User: The target is the YfcL protein from Vibrionaceae: MIQEYEEKILDLIDAMVETASDDELFASGYLRGHISLAAADCEQEGMDEVATLKARVDESLKSNANELNPSDQVLVRNFWASLQEQAG

The starting binder is a nanobody: DVQLVESGGGLVQPGGSLRLSCAASGDVSIIKFSGWYRQAPGKQRELVATIAKGGRTAYADSVKGRFTISRDNAKNTVYLQMNSLRPEDTAVYYCNALIKTRSGTVRDYWGQGTLVTVSS

Predicted starting complex, target first:
Amino acid sequence: MIQEYEEKILDLIDAMVETASDDELFASGYLRGHISLAAADCEQEGMDEVATLKARVDESLKSNANELNPSDQVLVRNFWASLQEQAG
Amino acid sequence: DVQLVESGGGLVQPGGSLRLSCAASGDVSIIKFSGWYRQAPGKQRELVATIAKGGRTAYADSVKGRFTISRDNAKNTVYLQMNSLRPEDTAVYYCNALIKTRSGTVRDYWGQGTLVTVSS
Repeated sequence: MIQEYEEKILDLIDAMVETASDDELFASGYLRGHISLAAADCEQEGMDEVATLKARVDESLKSNANELNPSDQVLVRNFWASLQEQAG
Repeated sequence: DVQLVESGGGLVQPGGSLRLSCAASGDVSIIKFSGWYRQAPGKQRELVATIAKGGRTAYADSVKGRFTISRDNAKNTVYLQMNSLRPEDTAVYYCNALIKTRSGTVRDYWGQGTLVTVSS
């Protein structure tokens, strides 16, 4: 369920931010914002599948890539991949 | 607990400026990350600008060069300076923050929103 998945993501971010580098802190906060937007879209459309959320987050990061310089784009994508590996 | 309160919204002519403030109060140790989002009538909420504790920022393409996000850690306040405002900037603006509480937990908080209307 999407809501439970979001909670897992937030708990992982909470666990890491105490020791996070400036890059990791930025990536976690930026990514969390996009996850929240995607989850809200899924909720409005009546979707609750984690796979759908993941696809929406990927689309959101791609569509909004101009918000970030290229190195930050890579940082955020790598962090998103790492979070997915940890959260399932 | 923690509260985020936005202020500074209002009615402004196209080409005008506004400065939004987001003040965090309560059990706040530090704001780790914050951002401004907006929602226009009939549209989905979108990111406007973000700022990390270290000062690193990101901006939506539609506001680059016109909006500036900043923070005052001593006041636990985040600002959005909006210049060259356009009718399409009309929206409710929401503040969001990842805040470390005094207990050491990092949690996500949202403000109630402040309305910005850009109209002649």

Where does it sit?

Advisor: On a mostly helical surface, where target V17, L25, F26, Y30 and L37 offer nonpolar contact among the charged D14, D23, R32 and D72. Numbering is sequential along each chain, with no antibody scheme. All structures and outcomes here are computed, not measured.

User: Is the design with K to R at position 53 and R to Q at position 107 a poorer binder than the start?

Advisor: Yes, it is predicted to be poorer. Binder K53 in CDR2 only grazes target L25, and binder R107 in CDR3 has no steady partner. The variant cannot be placed reliably, so contacts don't explain the loss. The start remains the current lead.

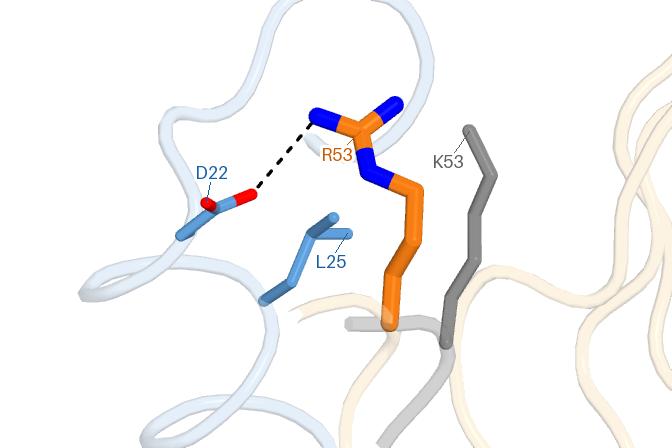
K to R at position 53 near target D22 and L25, with the old side chain gray, the new one orange and target residues blue. Throughout, dashed lines are the polar contacts of just the one model drawn; some don't hold up in repeat predictions, and the text doesn't count them.

User: How would you describe the impact of F to L at position 33 with Y to R at position 59?

Advisor: Negligible, by prediction, so the lead stays. Binder F33 in CDR1 lies against target F26, G29 and Y30, whereas the leucine meets target R32 in a different pose. Position 59 in CDR2 trades a faint contact with target E67 for one with F26.

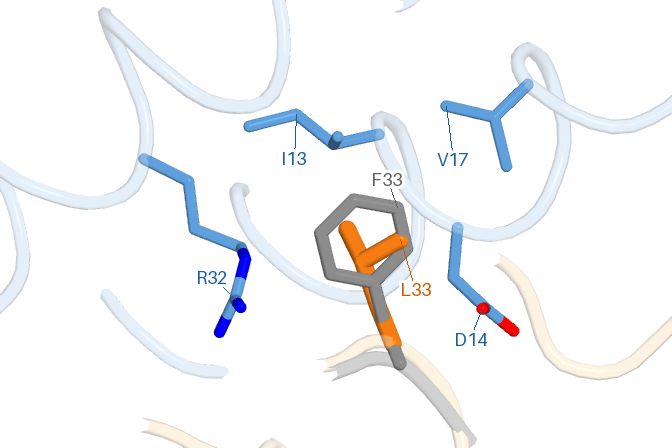
F to L at position 33 near target V17 and R32, with the old binder laid onto the new pose.

User: Could A to D at position 58 with T to L at position 105 boost affinity?

Advisor: No, predicted binding falls steeply, with no dependable pose. Binder A58 in CDR2 rests on target F26 and Y30, while binder T105 in CDR3 just brushes target D14. A charge against aromatic rings may be costly, but this pair doesn't isolate it.

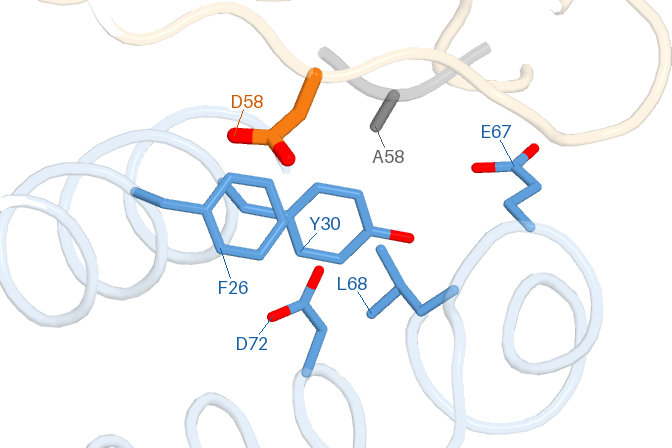
A to D at position 58 near target F26, Y30 and E67.

User: Does A to G at position 58 alone compromise binding?

Advisor: Yes, severely in the model, and the pose becomes uncertain. Glycine removes the methyl group that meets target F26 and Y30, and may also loosen the backbone.

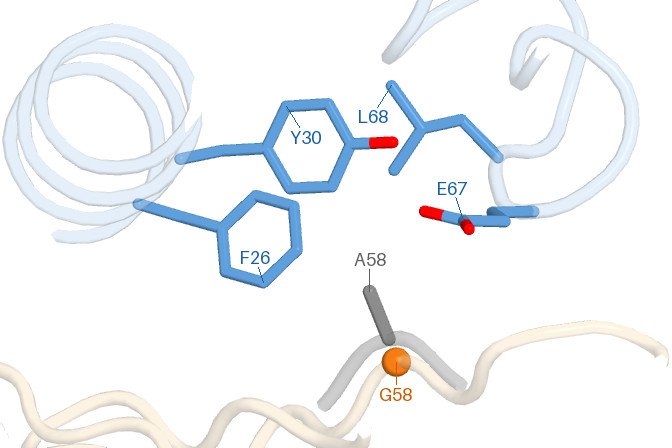
A to G at position 58 near target F26 and Y30.

User: Explain what R to L at position 56 does.

Advisor: It greatly impairs predicted binding, leaving no reliable pose. Binder R56 in CDR2 forms salt bridges with target D23 and D72 and leans on F26. Leucine is nonpolar and cannot pair with those acids, which probably explains the loss.

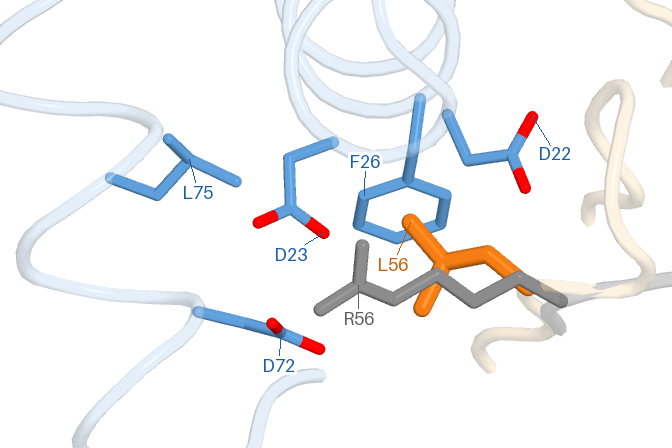
R to L at position 56 near target D23, F26 and D72, with the variant laid onto the earlier pose.

User: Is the design with R to E at position 107 a poorer binder than the current lead?

Advisor: Yes, it is expected to be poorer. Neither side chain holds the target steadily, but contacts shift elsewhere. Binder V106 loses its backbone hydrogen bond to target D14, and binder A58 and D61 lose their packing with target F26 and N66, respectively. Binder Q44 and L98 gain packing with target D41 and V17, apparently too little to compensate.

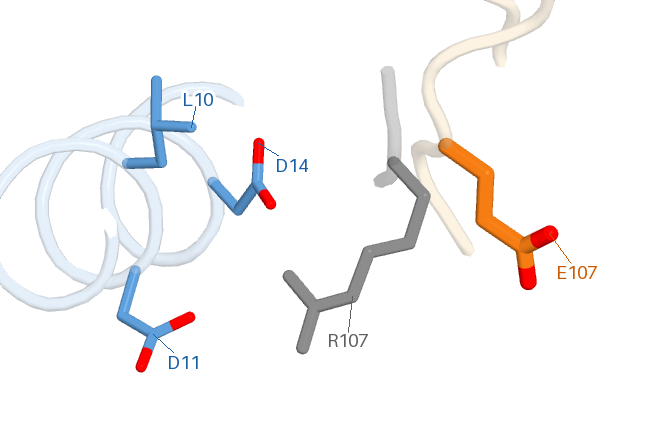
R to E at position 107 near target L10, D11 and D14.

User: What is the impact of R to A at position 107?

Advisor: Negative, the prediction says. Alanine has no steady partner either. Binder Y37 and L98 gain contact with target G33 and V17, but the hydrogen bond to target D14 and the packing against N66 go again, as does binder F33's contact with target Y30. Arginine may help indirectly, perhaps through attraction to nearby target acids.

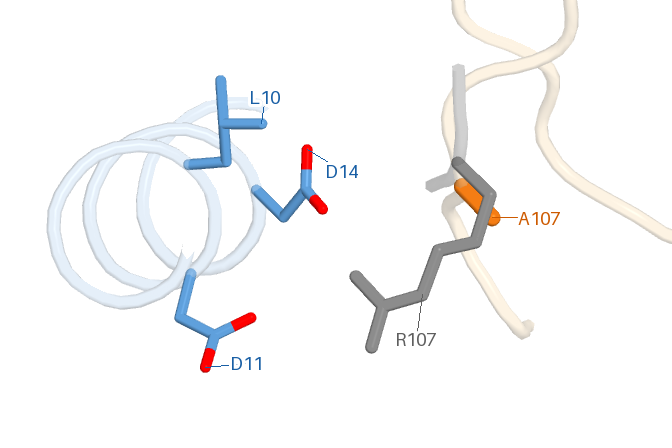
R to A at position 107 near target L10, D11 and D14.

User: Could F to N at position 33 strengthen binding?

Advisor: No, it reduces predicted binding, and no clear pose emerges. Small, polar asparagine probably cannot replace a ring that covers target F26, G29 and Y30.

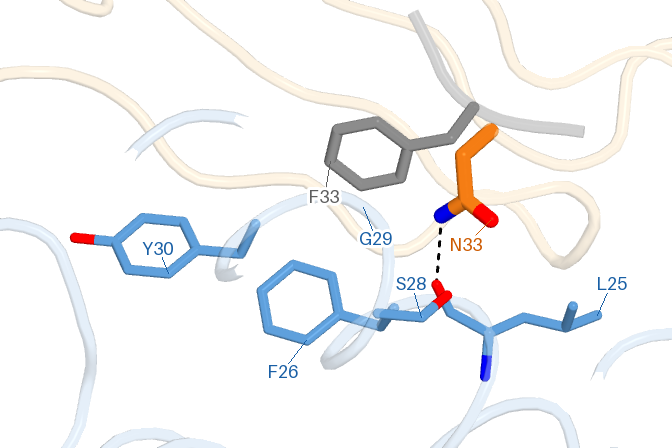
F to N at position 33 near target F26, G29 and Y30.

User: Does R to Y at position 56 with R to M at position 107 compromise binding?

Advisor: Yes, the computed loss is large and the placement uncertain. Tyrosine cannot form the salt bridges to target D23 and D72, though removing binder R107 may contribute too.

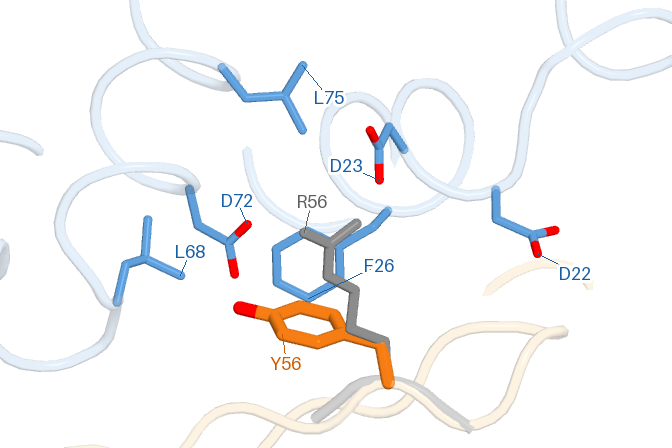
R to Y at position 56 near target D23, F26 and D72, with the variant laid onto the earlier pose.

User: Explain what L to G at position 98 does.

Advisor: It leaves predicted binding about unchanged, so the lead stays. Binder L98 in CDR3 presses against target R32, which glycine hardly reaches. That contact may be dispensable, although the pose also changes.

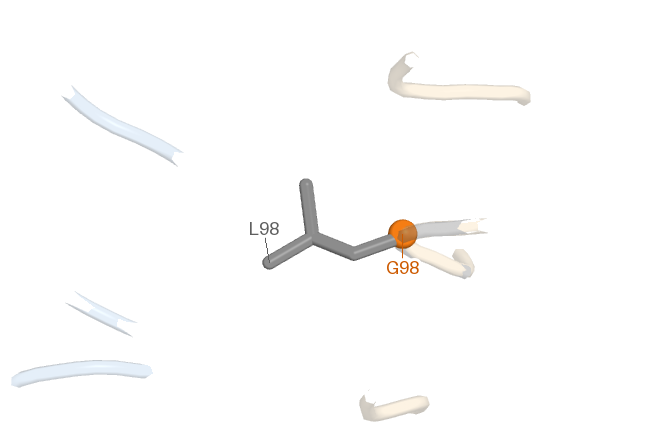
L to G at position 98, with the old binder laid onto the new pose.

User: Does R to I at position 56 with R to F at position 107 make a poorer binder?

Advisor: Yes, far poorer by prediction, without a trustworthy pose. Both edits remove positive charge near target acids, and isoleucine cannot bridge to target D23 and D72. Their shares of the loss can't be separated.

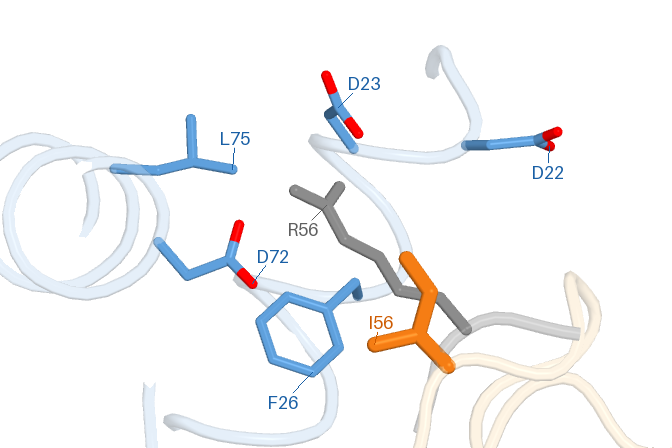
R to I at position 56 near target D23, F26 and D72.

User: How would you describe the impact of K to L at position 32?

Advisor: Positive in the model, and this design becomes the current lead. Binder K32 in CDR1 only skims target V17 and L25, whereas leucine settles against both, probably because a nonpolar side chain suits that patch. Binder Q44 also gains packing with target D41.

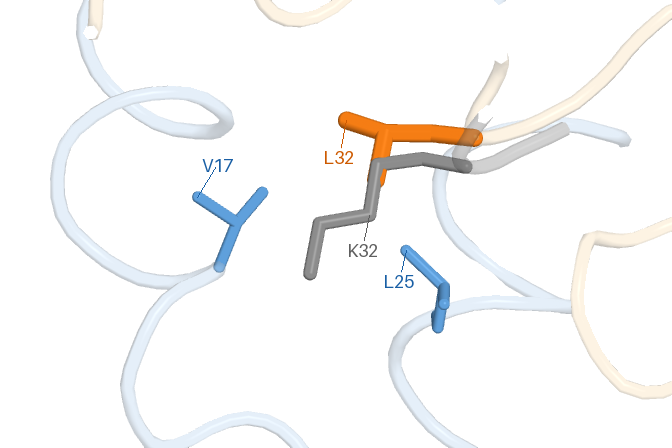
K to L at position 32 near target V17 and L25.

User: Could adding K to L at position 53 and Y to F at position 59 boost affinity?

Advisor: Yes, predicted binding improves, and both edits carry forward. In the preceding lead, binder K53 rests on target L25, which the leucine only brushes. Binder F59 grazes target N66 and E67, where tyrosine grazes just E67, and binder framework residue L47 gains contact with target Y30. These small shifts don't clearly explain the gain or single out either edit.

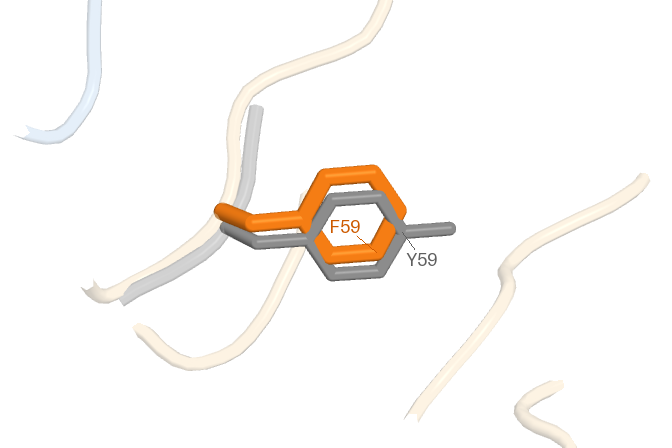
Y to F at position 59 of the binder.

User: Does A to E at position 52 with R to N at position 56 compromise binding relative to the current lead?

Advisor: Yes, predicted binding drops sharply, and the pose is unresolved. Binder A52 in CDR2 sits against target F26, where glutamate may be too large and polar. Asparagine also gives up the salt bridges to target D23 and D72, so either edit could be responsible.

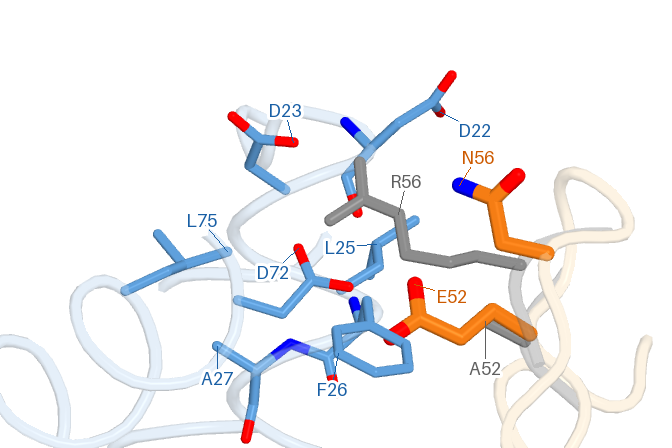
A to E at position 52 and R to N at position 56 near target D23, F26 and D72, with the variant laid onto the earlier pose.

User: Explain what K to L at position 100 does.

Advisor: It enhances predicted binding and joins the lead. Binder K100 in CDR3 forms a salt bridge with target E18, while leucine makes no lasting target contact, so the contacts don't explain the improvement.

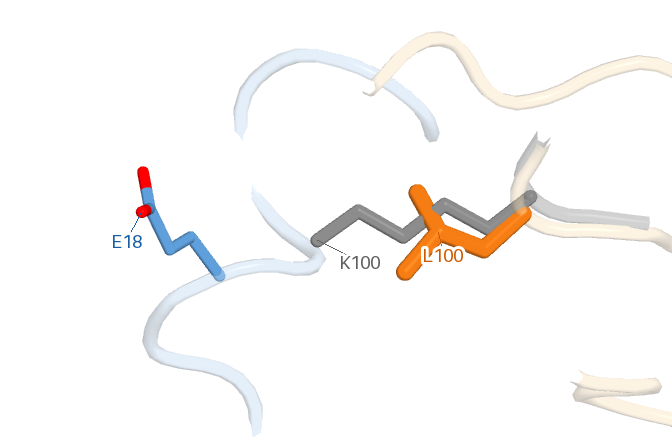
K to L at position 100 near target E18.

User: Is the design with R to V at position 56 a poorer binder than the current lead?

Advisor: Yes, it is predicted to be far poorer and cannot be placed reliably. Valine lacks arginine's reach and charge, which presumably costs the salt bridges to target D23 and D72.

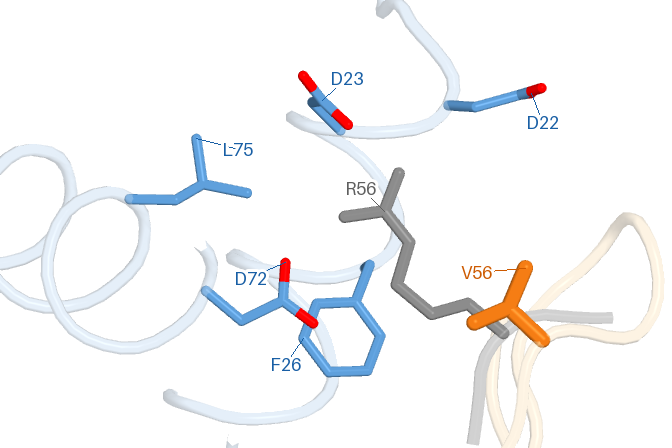
R to V at position 56 near target D23, F26 and D72, with the variant laid onto the earlier pose.

User: Which design is best overall?

Advisor: The one combining K to L at positions 32, 53 and 100 with Y to F at position 59. It is predicted to bind far better than the start, with a confidently modelled interface.

Its sequence is: DVQLVESGGGLVQPGGSLRLSCAASGDVSIILFSGWYRQAPGKQRELVATIALGGRTAFADSVKGRFTISRDNAKNTVYLQMNSLRPEDTAVYYCNALILTRSGTVRDYWGQGTLVTVSS

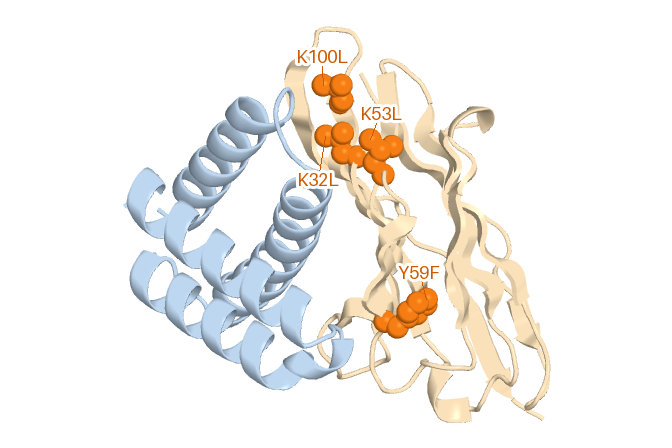
The final complex, with the target pale blue, the binder pale orange and side chains that differ from the start as orange spheres.

User: What does this target want from a binder?

Advisor: The predictions favor arginine at binder position 56, pairing with target D23 and D72. Every design replacing it fares far worse. Around target F26 and Y30, they favor the binder's small A52 and A58 and a hydrophobic residue at 33, where phenylalanine is retained and leucine is tolerated in a paired edit with a different pose. Beside target V17, they prefer leucine to lysine at binder position 32.

The binder's framework adds Y37 and R45 against target L37, and L47 against target Y30. Its CDR3 adds V106's backbone hydrogen bond to target D14 and D108's salt bridge to target R32. No edit tests these binder residues. Binder L100, and L53 together with F59, are favored for less clear reasons.

The predictions argue against glycine or, less certainly, an acid at binder position 58, against asparagine at 33, and against replacing R107 merely because it lacks a steady contact.